# Design review of a minibinder against a Methanococcus maripaludis HxlR family regulator

Target sequence: MLINLLSKKHVKEIMTFLNESGEVHYSMIQKSLKINKGTLSSLLLLLIENEIVEKRKDETDGDEGLIKTFYYLTEYGKDVMGLFELEKALENRDNK

Starting binder sequence: QNLKELKRLIRYLMLNIDILADEFIDNAGDIKKQREDLEEMKEKHKELKKVKKEAKKLGAKEYEDDEEDAESLIKALKIFMKKQ

A model of the two together, with the target as the first chain:
């Protein structure tokens, strides 16, 4: 259920980081957000299973035969970011 | 049924192999840490082979490429480790 996924700790942070950064390697997410390795891998799996995140091999990453993996928001994942914007709008509706 | 759970486990194992390979590459110059990453990848690959056999018994055959990709990646990293 999408709302349950989005309410999990770190999910908003991960999606926001990907939305701002584009395509990133795993270590960039881990270093920037300081999420422990087991937690981050489990959340990435959930996001991939829900088609919010996708991975691809980084064929432009320099070293022959040693190709790292990029992670990024899908178009659906970018659309899901709109729910966080709506949440912010609803929280501020009483701002006169 | 059990096939859905085996498919999820295969995806989990492949994701973790990819993550470990990226960590191995980031740890260039730290041979002790690269060896730890590679050993953990080998363990995940052994489990992937078992889960693939279970899934194949239930009629799934689309995971042969995943297992071959993991084997090729580990082989490449072993060669890289030897040259250090």
């Amino acid at each position: 259920m999408l709302i349950n996924l989005l309410s999990k700790k770190h999910v908003k942070e991960i999606m926001t980081f990907l939305n701002e950064s584009g395509e990133v390697h795993y270590s960039m997410i881990q270093k920037s957000l300081k999420i422990n390795k087991g937690t981050l891998s489990s959340l990435l799996l959930l996001l991939i299973e829900n088609e919010i995140v996708e991975k691809r091999k980084d064929e432009t990453d320099g070293d022959e035969g040693l190709i790292k993996t990029f992670y990024y928001l899908t178009e659906y994942g970018k659309d899901v970011m709109g729910l966080f914007e709506l949440e912010k709008a609803l929280e501020n509706r009483d701002n006169k | 049924q059990n096939l859905k759970e085996l498919k999820r486990l295969i995806r989990y194992l492949m994701l973790n192999i990819d993550i470990l390979a990226d960590e191995f590459i980031d740890n260039a110059g730290d041979i002790k840490k690269q060896r730890e990453d590679l050993e953990e990848m080998k363990e995940k690959h052994k489990e992937l082979k078992k889960v693939k056999k279970e899934a194949k018994k239930l009629g799934a055959k689309e995971y042969e490429d995943d297992e071959e990709d993991a084997e090729s990646l580990i082989k490449a990293l072993k060669i890289f480790m030897k040259k250090q």

The target was a DNA-binding HxlR family transcriptional regulator, and the binder an 84-residue minibinder. The site combined a hydrophobic patch (target Leu44, Leu45, Ile48 and Tyr71), several lysines (Lys37, Lys55, Lys57 and Lys68) and a loop carrying Leu66. The binder's first helix made most of the starting contacts, and its third helix reached the loop. All structures and outcomes here were computed, and none was measured experimentally.

## Trial 1: L20E/D22Y/D26Y

The model indicated that L20E/D22Y/D26Y greatly weakened the interface relative to the parent, meaning the best design so far. Binder Asp22 had hydrogen-bonded to the backbone of target Thr69, while Asp26 had bonded to target Ser27 and formed a salt bridge with Lys68. Binder Leu20 had no stable contact. The variant could not be placed reliably, perhaps because bulky, neutral rings had replaced two acids beside a lysine.

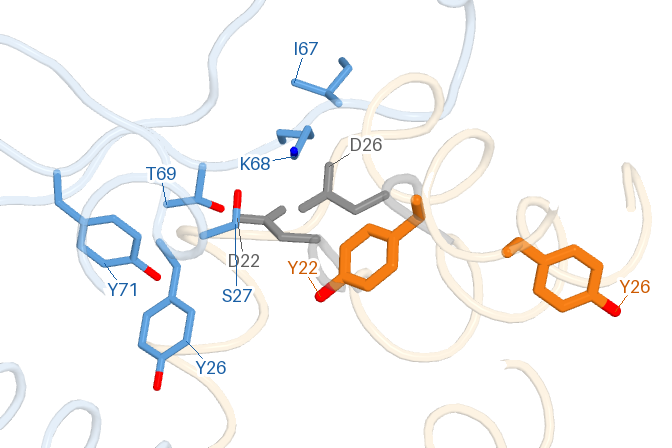
D22Y and D26Y laid onto the parent's pose near target Ser27, Lys68 and Thr69, with old side chains gray, new ones orange and target residues blue. These views use one predicted model apiece and draw its polar contacts as dashes; the text follows the consensus of the predictions, so the two can differ.

## Trial 2: R11K/L15M/A76V

R11K/L15M/A76V made predicted binding weaker. Binder Met15 kept the leucine's contacts with target Leu44, Leu45 and Tyr71 but lost Ile48 and Lys55, suggesting that branched leucine filled the patch better. Binder Lys11 settled against target Leu45, Val76 grazed Leu66, and Tyr12 gained Ser41 and Ser42, but these additions did not make a better design.

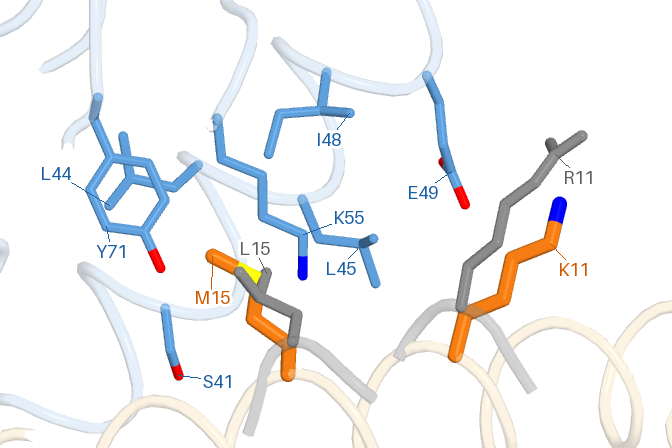
L15M and R11K beside target Leu44, Leu45, Ile48, Lys55 and Tyr71.

## Trial 3: L15F/E23Q

The predicted interface for L15F/E23Q was far worse than the parent's, and no dependable pose emerged. Phenylalanine may have been too large for binder Leu15's place on the hydrophobic patch, while glutamine removed the charge that had paired binder Glu23 with target Lys37. Either mutation could have been responsible.

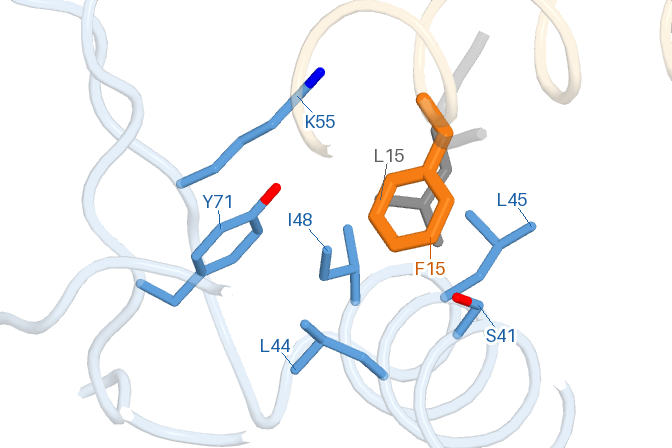
L15F among target Leu44, Leu45, Ile48 and Tyr71.

## Trial 4: Y12V/L20E

With Y12V/L20E present, the binder's hold was expected to loosen sharply. Binder Tyr12 had rested on target Leu45, which a short valine might not reach. Binder Leu20 had no steady partner on the target, so a glutamate there may instead have disturbed the binder's own fold. Without a trustworthy pose, both explanations remained tentative.

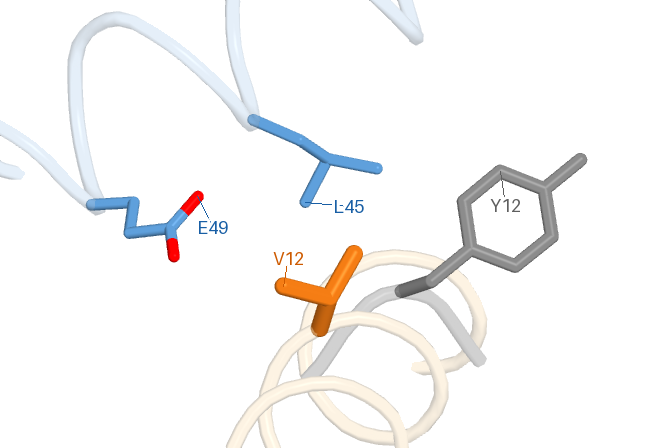
Y12V beside target Leu45 and Glu49.

## Trial 5: D69E/A76K

D69E/A76K reinforced the modelled interaction, and this variant became the parent. Both positions lay in the binder's third helix. Ala76 had only brushed target Gly65, and neither Lys76 nor either acid at position 69 touched the target consistently. The contacts did not explain the gain.

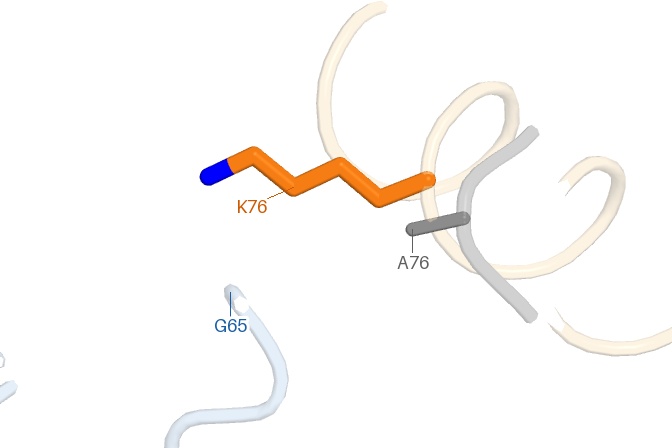
A76K near target Gly65.

## Trial 6: R8N/D18Y/E23W

According to the model, R8N/D18Y/E23W severely weakened the interface. Each mutation removed a salt-bridging residue from the first helix: binder Arg8 had paired with target Glu49, Asp18 with Lys55 and Lys57, and Glu23 with Lys37. No reliable pose remained, plausibly because so much charge pairing disappeared at once.

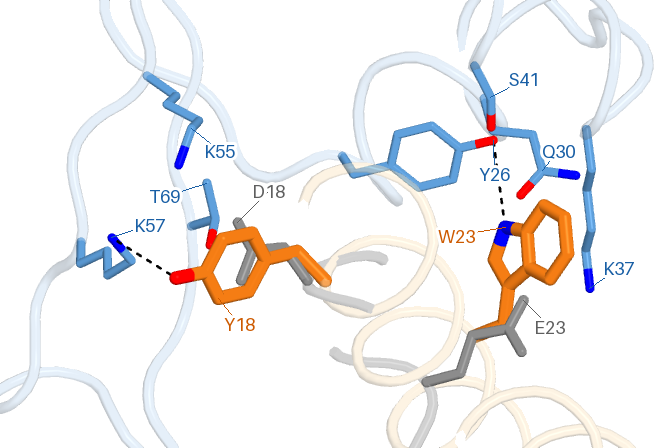
D18Y and E23W near target Lys37, Lys55 and Lys57.

## Trial 7: D22E/R35K

D22E/R35K made computed binding weaker. Binder Glu22 kept the aspartate's contacts with target Lys68 and Thr69 and added another hydrogen bond to Thr69, while Lys35, in the second helix, had no lasting contact. Elsewhere, gains included a salt bridge from binder Arg11 to target Glu49, but binder Asp18 lost both of its lysine partners. The longer acid may have nudged the helix at its neighbor's expense.

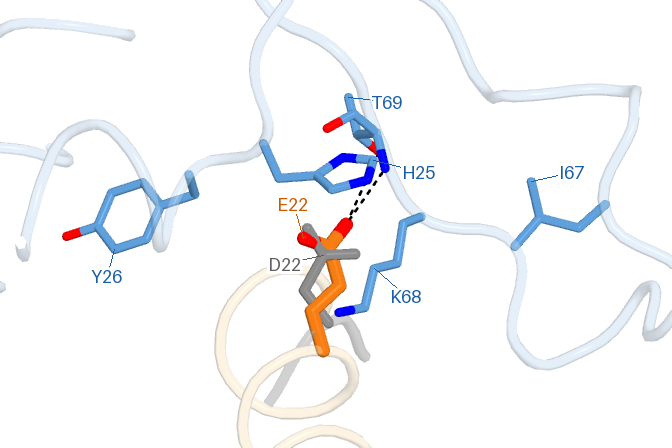
D22E beside target Tyr26, Lys68 and Thr69.

## Trial 8: D22E/D26L

The computed interface for D22E/D26L fell far below the parent's. Leucine could not preserve the salt bridge from binder Asp26 to target Lys68, and glutamate lengthened the other acid lying against that lysine. The variant had no convincing placement, which suggested that this corner was sensitive to charge, reach or both.

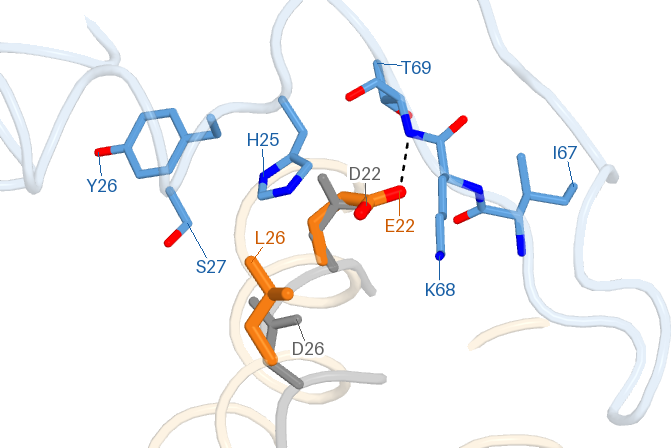
D22E and D26L near target Ser27, Lys68 and Thr69.

## Trial 9: I19L/D26T/E69Q

With I19L/D26T/E69Q in place, the predicted hold loosened greatly, and the pose shifted. Binder residue 19 left target Tyr26 for Ser41, Leu44, Leu45 and Tyr71, while binder Leu15 lost Tyr71. Binder Thr26 lay against target Tyr26 and Ser27 without the former salt bridge to Lys68, and Gln69 made no stable contact. The new packing seemed to come at the cost of a better arrangement.

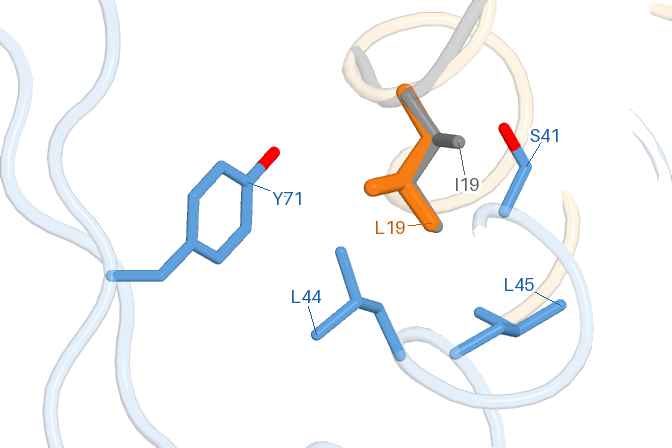
I19L near target Ser41, Leu44, Leu45 and Tyr71, with the old binder laid onto the new pose.

## Trial 10: R8H/E71K/F80Y

R8H/E71K/F80Y reinforced the predicted interaction, and all three mutations were carried forward. Binder His8 kept arginine's packing against target Leu45 and Glu49, with a hydrogen bond to Glu49 replacing the salt bridge, and binder Arg11 gained contact with that glutamate. Binder Tyr80 lay on target Leu66 as phenylalanine had, while Lys71 had no steady partner. The salt bridge thus appeared dispensable, although no single mutation could be credited.

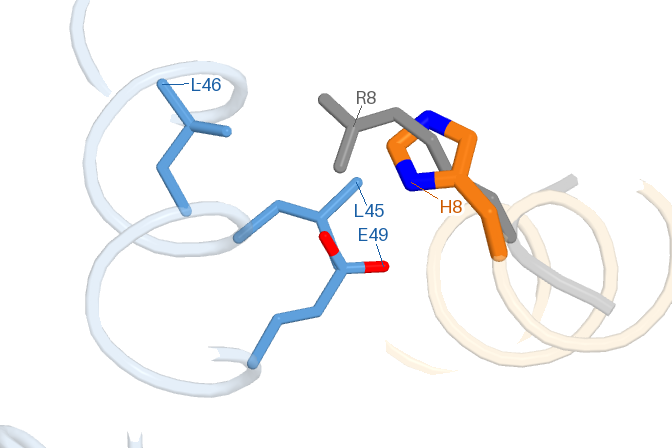
R8H beside target Leu45, Leu46 and Glu49.

## Trial 11: L15D/D18K/I19V

The model found the interface much weaker with L15D/D18K/I19V and could not settle on a pose. Binder Asp15 brought a charge to the target's hydrophobic patch, Lys18 put a positive group where an acid had met target Lys55 and Lys57, and Val19 shortened a side chain that had touched target Tyr26 and Ser41. Each was a plausible cause.

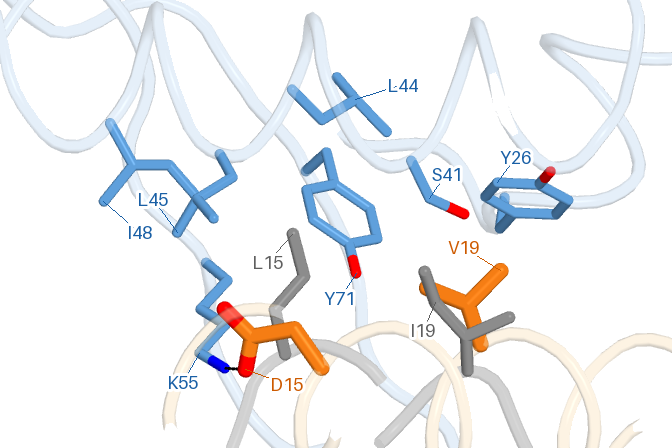
L15D and I19V near target Tyr26, Ser41, Leu44, Leu45 and Ile48.

## Trial 12: R11P/Y12D/D18Y

R11P/Y12D/D18Y made predicted binding far weaker. Binder Tyr18 still lay against target Lys55 and Lys57 but could not form salt bridges, and Asp12 set a charge against hydrophobic target Leu45. Binder Pro11 only skimmed Leu45, and both it and His8 lacked the parent's packing against target Glu49. Proline may also have destabilized the first helix.

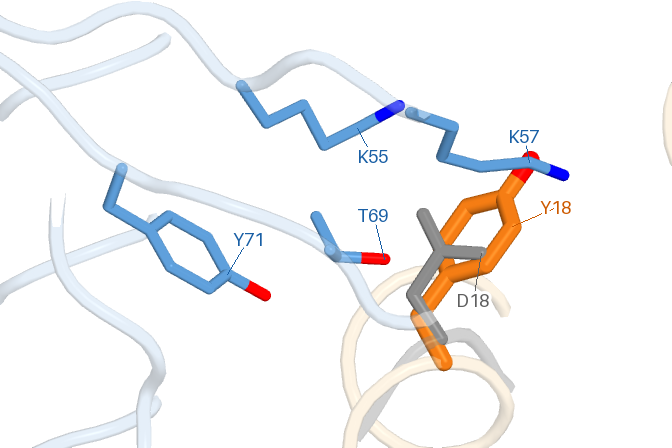
D18Y beside target Lys55, Lys57, Thr69 and Tyr71.

## Trial 13: R11W/D18W

The modelled interface for R11W/D18W was far poorer than the parent's, with no credible pose. Binder Arg11 had leaned on target Glu49, and Asp18 had bridged Lys55 and Lys57. Large, neutral tryptophans were probably a poor match for these charged surroundings.

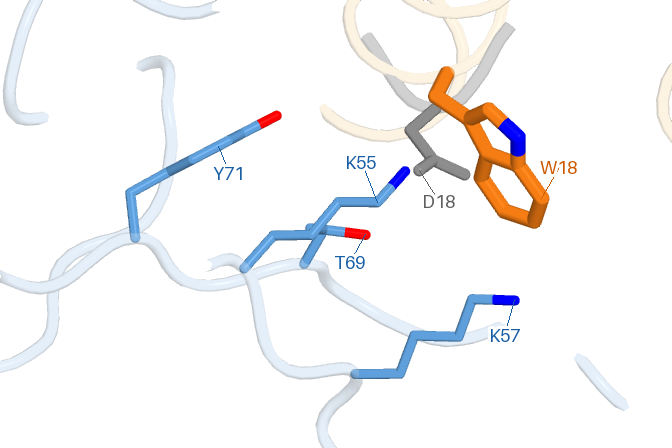
D18W near target Lys55, Lys57, Thr69 and Tyr71.

## Trial 14: L20A/D26N/K83R

Given L20A/D26N/K83R, the binder's hold was predicted to loosen. Binder Asn26 hydrogen-bonded to target Ser27 instead of pairing with Lys68, and binder Asp22 also turned from Lys68 and Thr69 to Ser27. Binder Arg83 scarcely reached target Glu64, where lysine had formed a salt bridge, and Ala20 made no stable contact. The new hydrogen bonds apparently did not repay the lost charge pairs.

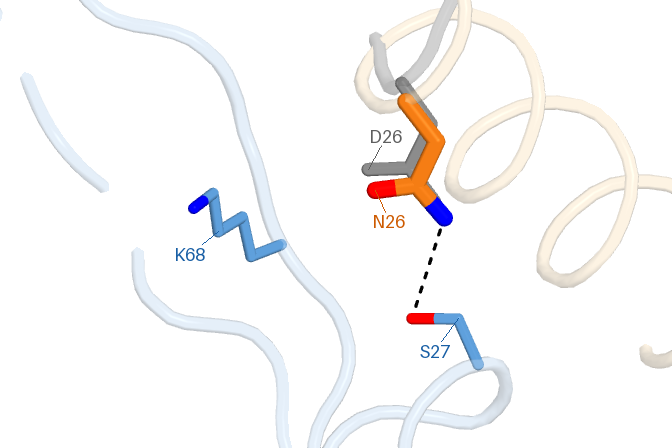
D26N beside target Ser27 and Lys68.

## Trial 15: M14I/A28K

M14I/A28K left the computed interaction essentially undisturbed, and the parent was kept. Binder Ile14 lightly touched target Lys55, where methionine had made no steady contact, and loop residue 28 engaged the target in neither form. Binder His8 lost its packing against target Glu49 with little apparent cost.

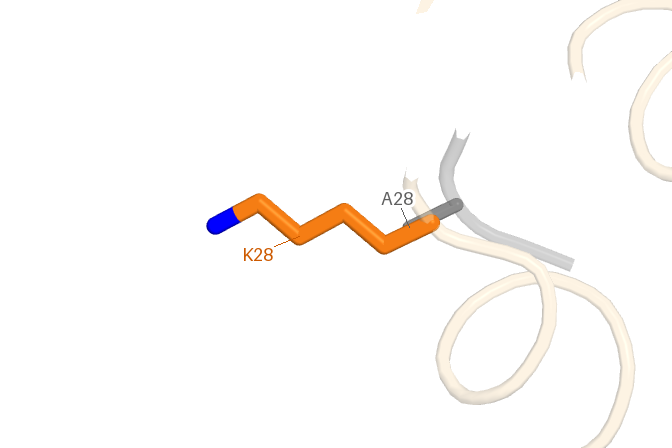
A28K, with no target residue close enough to be drawn.

## Trial 16: Y12M/D22E/K83R

In the model, Y12M/D22E/K83R greatly weakened the interface. Binder Met12 kept target Leu45 and added Ser41 and Ser42, Glu22 exchanged the Thr69 backbone bond for bonds to Ser27, and Arg83 retained the salt bridge to Glu64. Meanwhile, binder Leu15 lost target Leu44, and His8 and Arg11 no longer packed against Glu49. The first helix may have been drawn away from its more useful contacts.

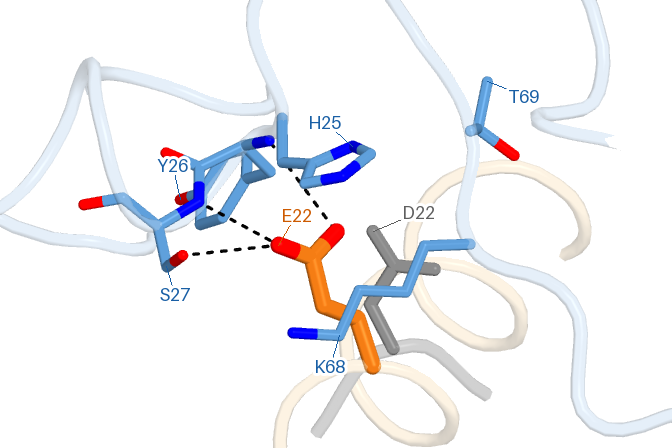
D22E near target Ser27, Lys68 and Thr69.

## The final design

The best design came from trial 10 and carried R8H/D69E/E71K/A76K/F80Y. Its interface was predicted with confidence and ranked far above the starting one.

Final binder sequence: QNLKELKHLIRYLMLNIDILADEFIDNAGDIKKQREDLEEMKEKHKELKKVKKEAKKLGAKEYEDDEEEAKSLIKKLKIYMKKQ

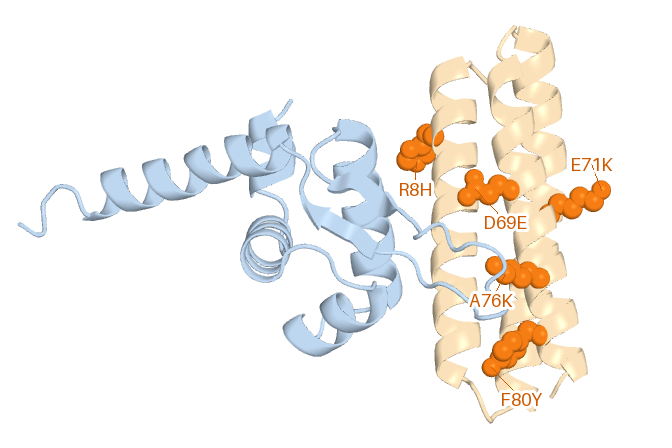
The whole final complex, with the target pale blue, the binder pale orange and side chains that differ from the start as orange spheres.

## What this target wants from a binder

The predictions favored a first helix with a hydrophobic center: binder Leu15 on target Leu44, Leu45, Ile48 and Tyr71, flanked by Tyr12 on Leu45 and Ile19 on Tyr26 and Ser41. Every variant that changed one of these fared worse, even with similar side chains, although mutations were never tested singly.

They also favored acids facing the target's lysines: binder Asp18 at Lys55 and Lys57, Glu23 at Lys37, and Asp22 and Asp26 at Lys68, with Asp22 also bonding to the Thr69 backbone. Designs that neutralized or reversed these charges, or lengthened Asp22 to glutamate, consistently ranked lower, even when they gained other contacts.

There was more freedom at the edges. Binder position 8 accepted arginine or histidine against target Glu49, and position 80 accepted phenylalanine or tyrosine on Leu66. The final third helix also set Leu77 on target Leu66 and paired Lys83 with Glu64. Overall, the predictions favored varying the periphery while preserving the central packing and the acids, and avoiding proline in the first helix, charge on the hydrophobic patch and aromatic rings in place of those acids.